# Tracing mutations in a minibinder against a Bacteroidia protein

## The starting design and how it sits

The starting design is a helical, 76-residue minibinder modelled against a dinitrogenase iron-molybdenum cofactor biosynthesis domain-containing protein from Bacteroidia.

Target sequence: MNKIFAISSNGKTEKSFLDLRFGKCENVVIYNGDSGQYNILENPYKNSDHSGVQLIKFLKKEGVSVIITGEVGPAVSDMIHKEKLQLVLLQEEKIKIDEIIARLSKKPG

Starting binder sequence: QEEAERLYEKFNERDGFYNYSQEEQKRIQSNPRYKKARKLLKEAGLSRAWLLFAFLMPEEEMWKFIDELIEILESQ

Predicted structure:
Amino acid sequence: MNKIFAISSNGKTEKSFLDLRFGKCENVVIYNGDSGQYNILENPYKNSDHSGVQLIKFLKKEGVSVIITGEVGPAVSDMIHKEKLQLVLLQEEKIKIDEIIARLSKKPG
Amino acid sequence: QEEAERLYEKFNERDGFYNYSQEEQKRIQSNPRYKKARKLLKEAGLSRAWLLFAFLMPEEEMWKFIDELIEILESQ
């Protein structure tokens, strides 16, 4: 899969859990589907008004095409559709970032 | 478990753009077939992240993936 993914995280490492909040998430993981490399960045907008919309704009600038999170608000949902981004909702507490990365990876086993 | 991994790899090789709205995803996640797959994954000790690609494929293919996953997990 040749896409760049953003994953909302509640912490700074791959042992952190999916943050079910998108715009207010603590950190965002940017995973490159081609290289298998990723960075975990603090969400610069977590304390801002309209945080989800600002985060989408930032992530588009970073080349992200797929958003993996737990829930988005109406404005973000509309923007995702208009910008032709893909959305994947995982509404599960206690899913670790490394579990998600493992499913995105093309390595066997 | 190995059968589930092979199923996952089969669907993970698909290319294309598929976009479900949040409303469509919530509807699908409330469906008894989706919920059954999720429950069976938990019972098998597998991550629910196995369902990650459900929303990256067309709905008909997505339900085929879900049904095949259930069959594999029930055969454990």

All structures and mutation effects here are inferred from computer predictions, not measured. Target residues are always labelled as such; all others belong to the binder.

Helix 4 lies across a largely hydrophobic patch, with A49 against target I100, L52 against target I68 and L104, and F55 and L56 against target V88. Helix 2 hydrogen bonds to exposed backbone: Q22 to target V72, Q25 to target L87 and L89, and Q29 to target L89. The loop from F17 to N19 runs along target K84 to Q86. Salt bridges link E5 to target R103, and both R38 and R48 to target E92.

Each round mutates the best design so far, called the reference, and is judged against it.

## Round 1: Q22H and L52Y

When Q22H and L52Y are introduced, the predicted complex is far weaker, and both are dropped. In the reference, Q22 bonds to the backbone of target V72, while L52 sits against target I68 and L104. The mutant cannot be placed reliably. Histidine may miss the hydrogen bond, or tyrosine may crowd the patch, but the two effects cannot be separated.

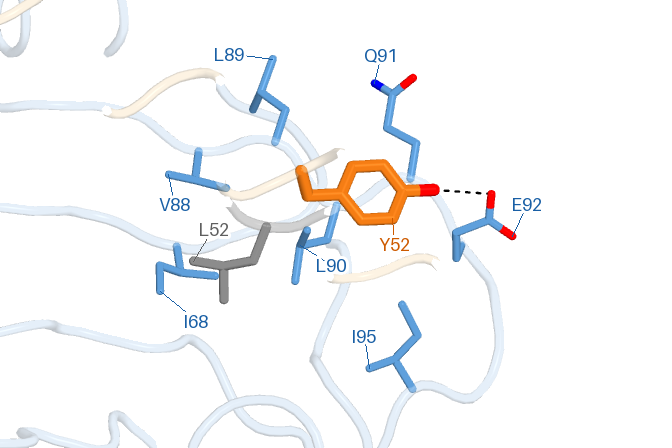
L52Y near target I68, V88 and L90, with the old side chain gray, the new one orange and target residues blue. The close-ups each come from a single predicted structure, whose polar contacts are dashed; some don't hold up in repeat predictions, and the text doesn't count them.

## Round 2: L52W

Assessed with L52W, the binder is predicted to underperform the reference. Tryptophan still touches target L104 and reaches target F5 and R103, but gives up target I68. A49 also gains contact with target R103. The large ring probably fits this hydrophobic surface less well than a branched side chain, and leucine stays.

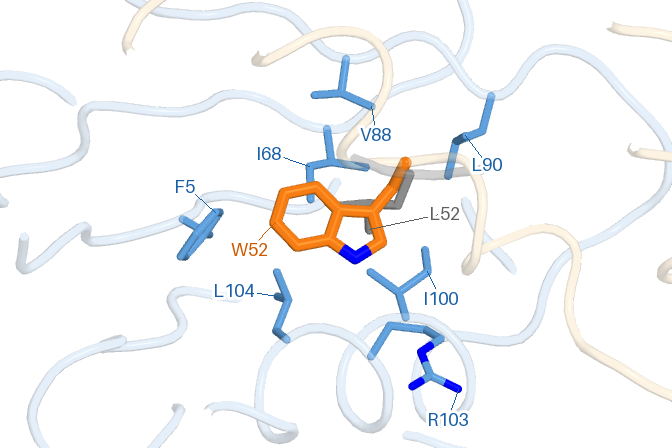
L52W among target F5, I68, R103 and L104.

## Round 3: Y18Q and Q25R

Swapping in Y18Q and Q25R is expected to leave a much weaker binder, and neither is kept. No trustworthy pose emerges. Y18 bonds to target Q86 through its own backbone, which glutamine could also do. Q25 uses its side chain to engage target L87 and L89, making it the likelier cause, though this pair cannot prove that.

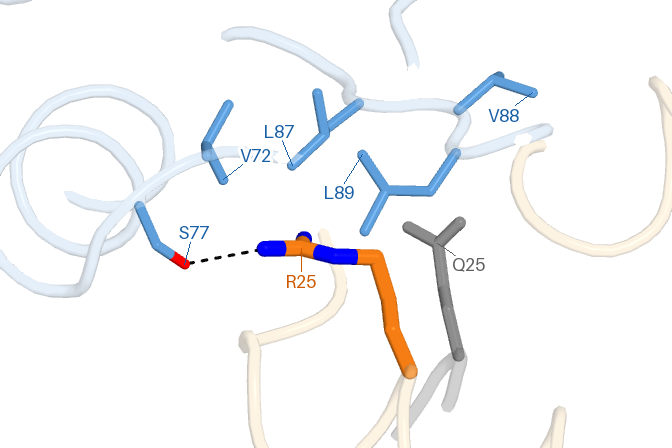
Q25R beside target V72, S77, L87 and L89.

## Round 4: Q25R

When Q25R is introduced alone, the modelled complex is again far weaker, so this mutation is enough to do the damage. Its binding arrangement is also uncertain. Glutamine's amide can both donate and accept hydrogen bonds, which suits the backbone of target L87 and L89. Arginine's longer side chain only donates and plausibly cannot reproduce that pairing. Q25 stays.

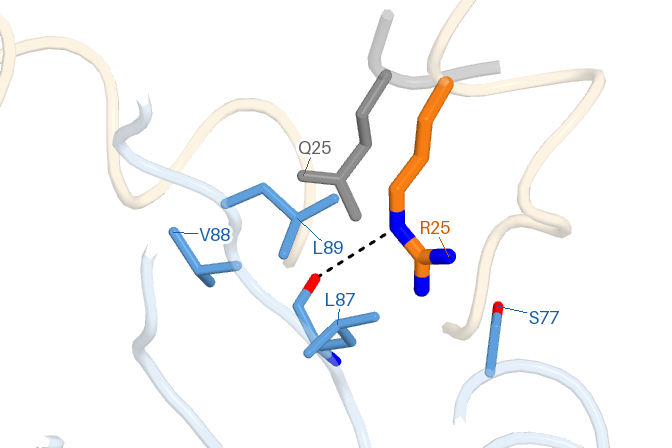
Q25R with target S77, L87, V88 and L89.

## Round 5: Q1M and A49S

With Q1M and A49S, the binder is predicted to perform much like the reference, which stands. Position 1 makes no lasting contact with either side chain. Serine at 49 is small enough to rest on target I100 as alanine does. The salt bridge from E5 to target R103 disappears without an evident net cost.

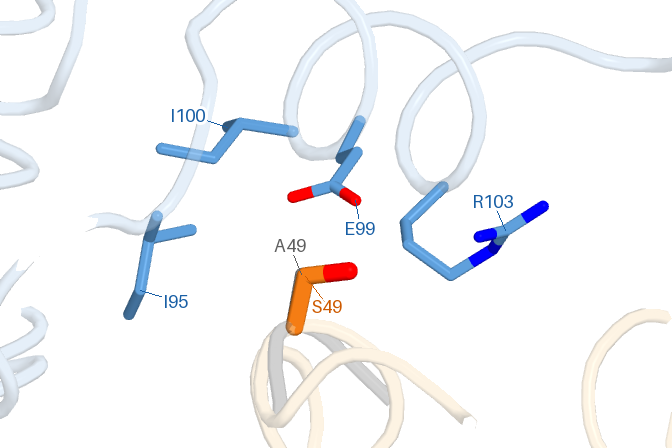
A49S near target I95, E99, I100 and R103.

## Round 6: K26A and A49R

Swapping in K26A and A49R gives far weaker predicted binding, and the pair is discarded. K26 only grazes target E71 and Q91, whereas A49 sits directly against target I100. Arginine may be too large for the space a methyl group fills, but the mutant has no dependable pose with which to check this.

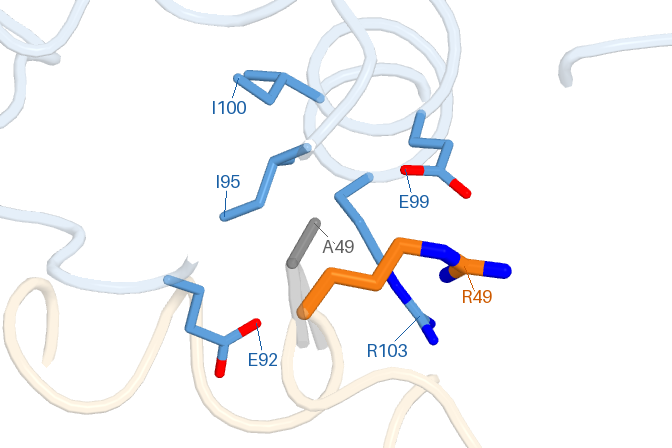
A49R amid target E92, I95, E99, I100 and R103.

## Round 7: L56R

When L56R is introduced, the predicted complex is about as tight as before. Leucine's packing against target Q86 and V88 gives way to glancing contact with target R103 and L104. The loop's contacts shift too: F17 takes over from Y18 in bonding to target Q86, and D15 forms a salt bridge with target K106. Gains may offset losses, and the reference keeps L56.

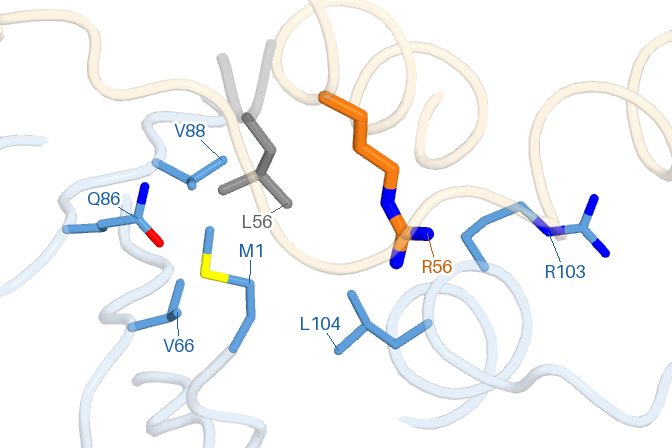
L56R with target Q86, V88, R103 and L104.

## Round 8: Q29K

Assessed with Q29K, the binder roughly matches the reference in the prediction. Lysine can donate a hydrogen bond to a carbonyl, and it preserves glutamine's link to the backbone of target L89. This spot on helix 2 seems more accommodating than position 25, but without a gain the mutation is not adopted.

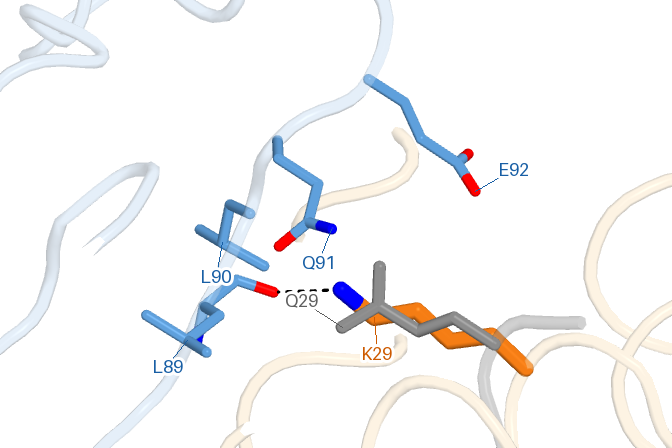
Q29K beside target L89, L90, Q91 and E92.

## Round 9: F17V

Swapping in F17V is expected to leave an about equally good binder. Phenylalanine lies against target K84 and Q86, while the smaller valine just brushes target Q86. The ring's contact with these polar residues apparently contributes little. The reference is unchanged.

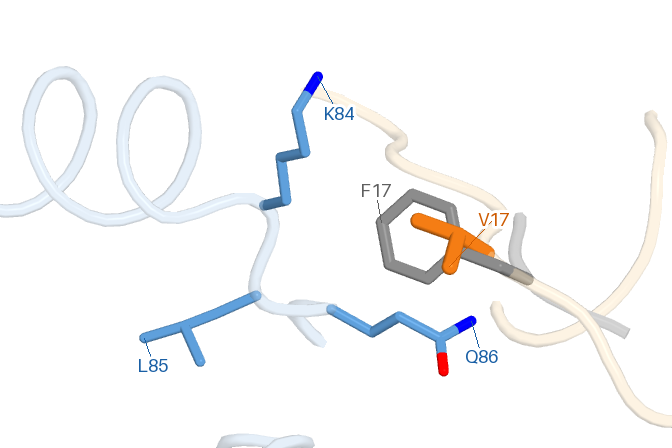
F17V next to target K84, L85 and Q86.

## Round 10: K26S

When K26S is introduced, computed binding is essentially no different, and K26 stays. Lysine's faint contact with target E71 and Q91 vanishes with serine. Since the long side chain seems dispensable, A49R becomes the stronger suspect for round 6.

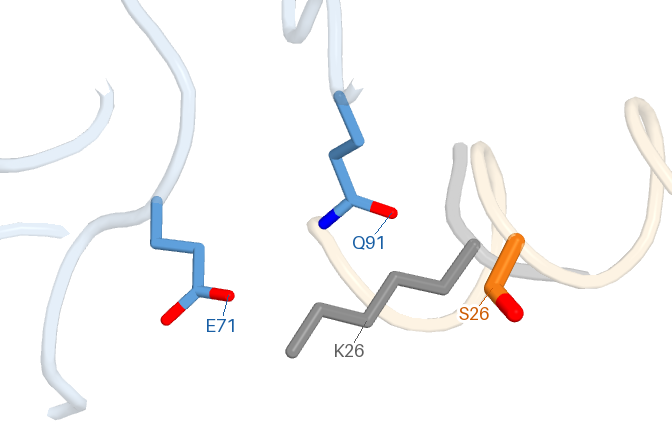
K26S near target E71 and Q91.

## Round 11: E5Q and L52F

Carrying E5Q and L52F, the binder is predicted to fall short of the reference, so neither is retained. E5Q removes the charge that pairs with target R103, and L52F puts a ring where leucine meets target I68 and L104. The new pose is too uncertain to interpret. All three designs with an aromatic at 52 have lost ground, though only tryptophan was tested alone.

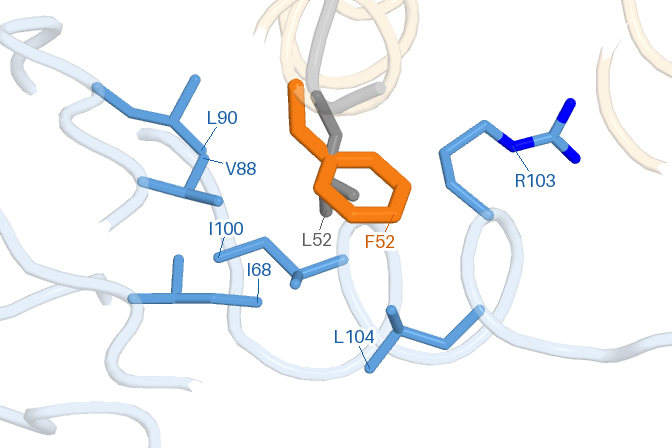
L52F among target I68, V88, I100 and L104.

## Round 12: R48A and A49S

Swapping in R48A and A49S is predicted to give a stronger binder, which becomes the reference. R48's salt bridge with target E92 is replaced by a hydrogen bond from the A48 backbone, and packing there persists. S49 lies against target E99, where A49 met target I100, and S47 gains contact with target I95.

A small residue at 48 may let the start of helix 4 settle closer. A49S made little difference alongside Q1M, which points toward R48A, although the two may cooperate.

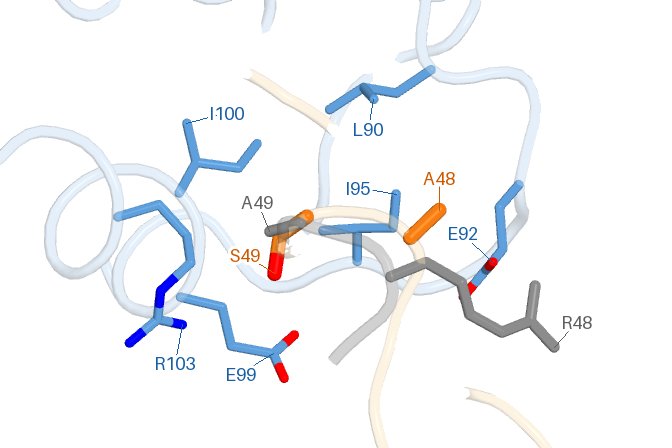
R48A and A49S with target E92, I95, E99 and I100.

## Round 13: D15I

When D15I is introduced, the modelled complex is tighter, and the mutation is carried forward. Aspartate has no stable partner, and isoleucine only skims target K3. However, neighbouring G16 gains a backbone hydrogen bond to target Q86, so the benefit may come from how the loop sits. F53 loses contact with target L104.

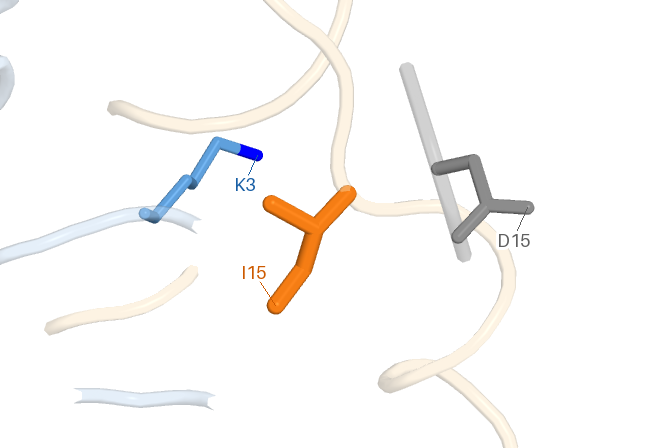
D15I near target K3, with the old binder laid onto the new pose.

## Round 14: A4L

Assessed with A4L, the binder is predicted to outperform the reference and replaces it. Neither side chain at this helix 1 position holds a contact with the target. Elsewhere, target R103 gains a salt bridge from E5 and a hydrogen bond from S49, while N19 and A48 lose hydrogen bonds to target L85 and E92, respectively. The effect looks indirect, and these exchanges do not clearly explain it.

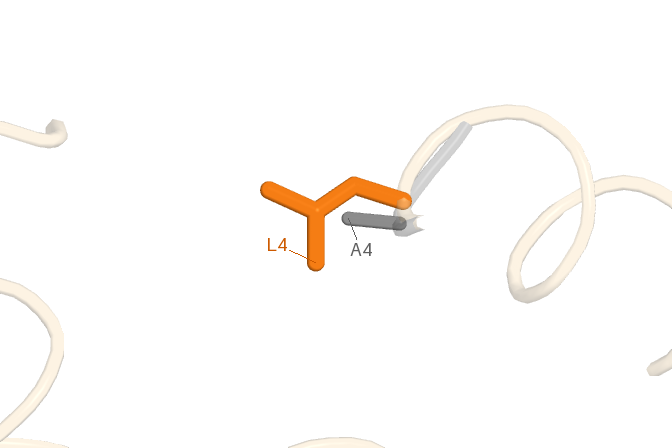
A4L, with no target residue close enough to draw.

## Round 15: E5W and F55I

Swapping in E5W and F55I is expected to leave a weaker binder, and both are set aside. Tryptophan trades the salt bridge with target R103 for broad packing between target A102 and P108. I55 still meets target V88, as F55 does, but helix 4 loses contacts from S49 to target I100, L52 to target I68 and L56 to target V88. New surface at the edge may not repay a loosened centre; either mutation could be responsible.

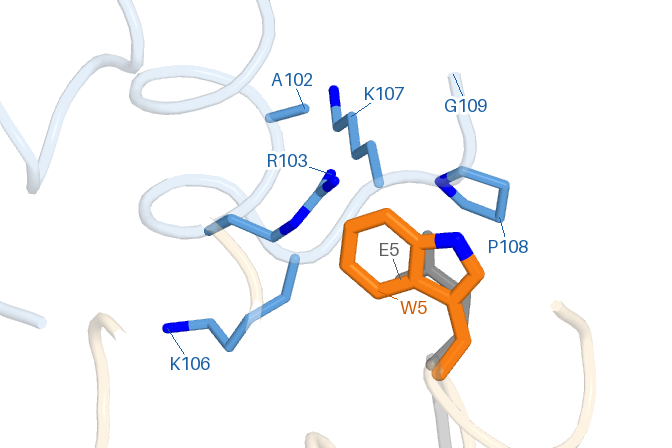
E5W beside target A102, R103, K106, K107 and P108.

## Round 16: Q1M and K10E

When Q1M and K10E are introduced, predicted binding is about the same, and the reference stands. Neither position engages the target steadily before or after. Elsewhere, N19 and A48 recover their hydrogen bonds while some packing is lost. The charge reversal on helix 1 seems tolerated, probably because it has no partner across the interface.

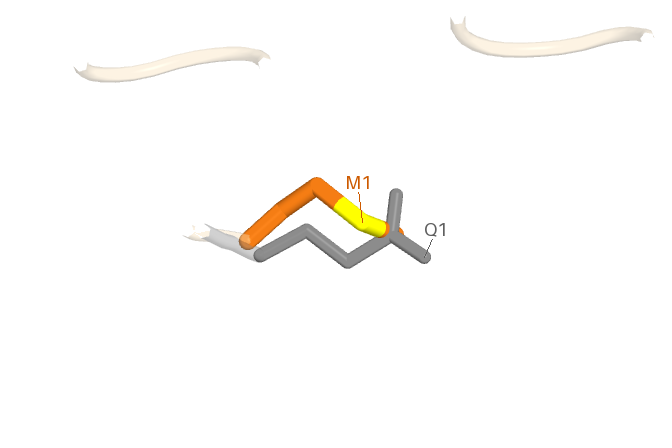
Q1M, with no target residue near enough to show.

## Round 17: N12S and Q25N

With N12S and Q25N, the binder is predicted to fall far below the reference, and the pair is rejected. Serine gives up N12's light touch on target M1 and K106. Asparagine keeps Q25's backbone bonds to target L87 and L89, but E5 and L52 lose contact with target R103. Being one methylene shorter, it may pull the binder out of position to make those bonds, although N12S could also contribute.

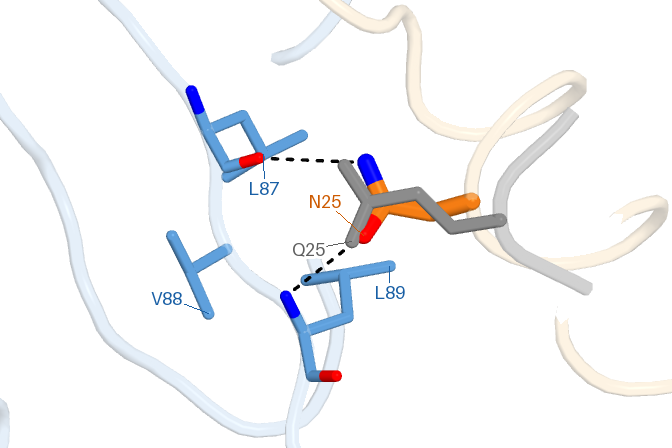
Q25N alongside target L87, V88 and L89.

## Round 18: A48R

Swapping arginine back in with A48R gives a weaker predicted binder, so alanine stays. The salt bridge with target E92 returns, but alanine's contact with target I95 goes, and E5 and Y8 lose contacts with target R103. This reversal isolates position 48 and supports a role for R48A in round 12. Accommodating the long side chain seems to cost more than its salt bridge provides.

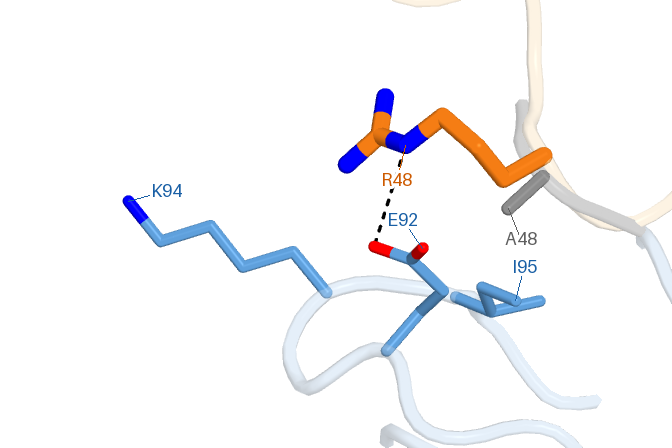
A48R near target E92, K94 and I95.

## Round 19: Q1M and M57L

When Q1M and M57L are introduced, the computed complex is tighter, and both are kept. Neither loop position has a persistent target contact before or after, so contacts do not explain the gain. Q1M appeared in two neutral pairs, which hints at M57L, but that mutation is not tested alone.

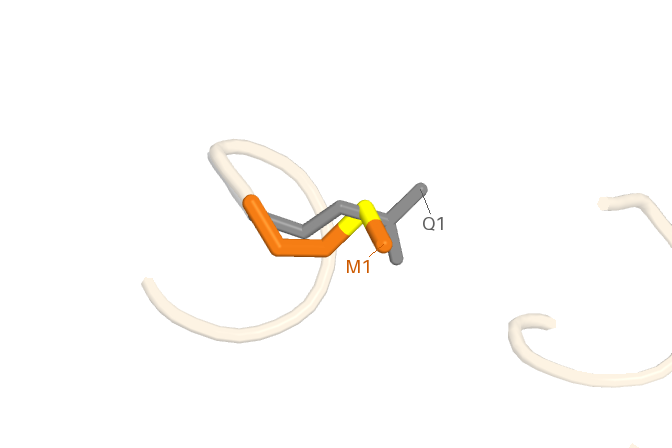
Q1M, with no target residue within drawing range.

## The final design

The best design overall comes from round 19: MEELERLYEKFNERIGFYNYSQEEQKRIQSNPRYKKARKLLKEAGLSASWLLFAFLLPEEEMWKFIDELIEILESQ

It carries Q1M, A4L, D15I, R48A, A49S and M57L. It is predicted to bind far better than the starting design, and its interface is modelled with confidence.

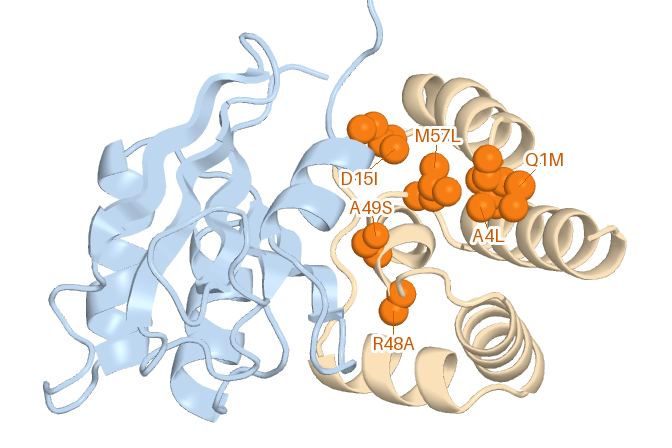
The whole final complex, with the target pale blue, the binder pale orange and side chains that differ from the start as orange spheres.

## What this target wants from a binder

The predictions favor hydrogen bonding to the target's exposed backbone. Glutamine at 25, facing target L87 and L89, is the clearest case: arginine alone is very costly, as is asparagine paired with N12S. Q22 and Q29 flank it, and position 29 also accepts lysine. In the loop, G16 and Y18 bond to target Q86 through their backbones, and isoleucine is preferred to aspartate at 15, where it ends up against target M1.

On helix 4, the predictions favor modest side chains that fit closely. Leucine suits position 52, against target I68, I100 and L104. Alanine suits 48, beside target E92 and I95, and alanine or serine suits 49, where serine can bond to target R103. F55 and L56 cover target V88, although 56 tolerates arginine. Around this centre, Y8 and W50 rest on target R103, and R38 pairs with target E92.

The changes to avoid are aromatics at 52, arginine at 25 or 48, and probably bulk at 49 or a shorter amide at 25. An added salt bridge or a broader contact does not by itself improve predicted binding, while positions away from the target, such as 4, can help.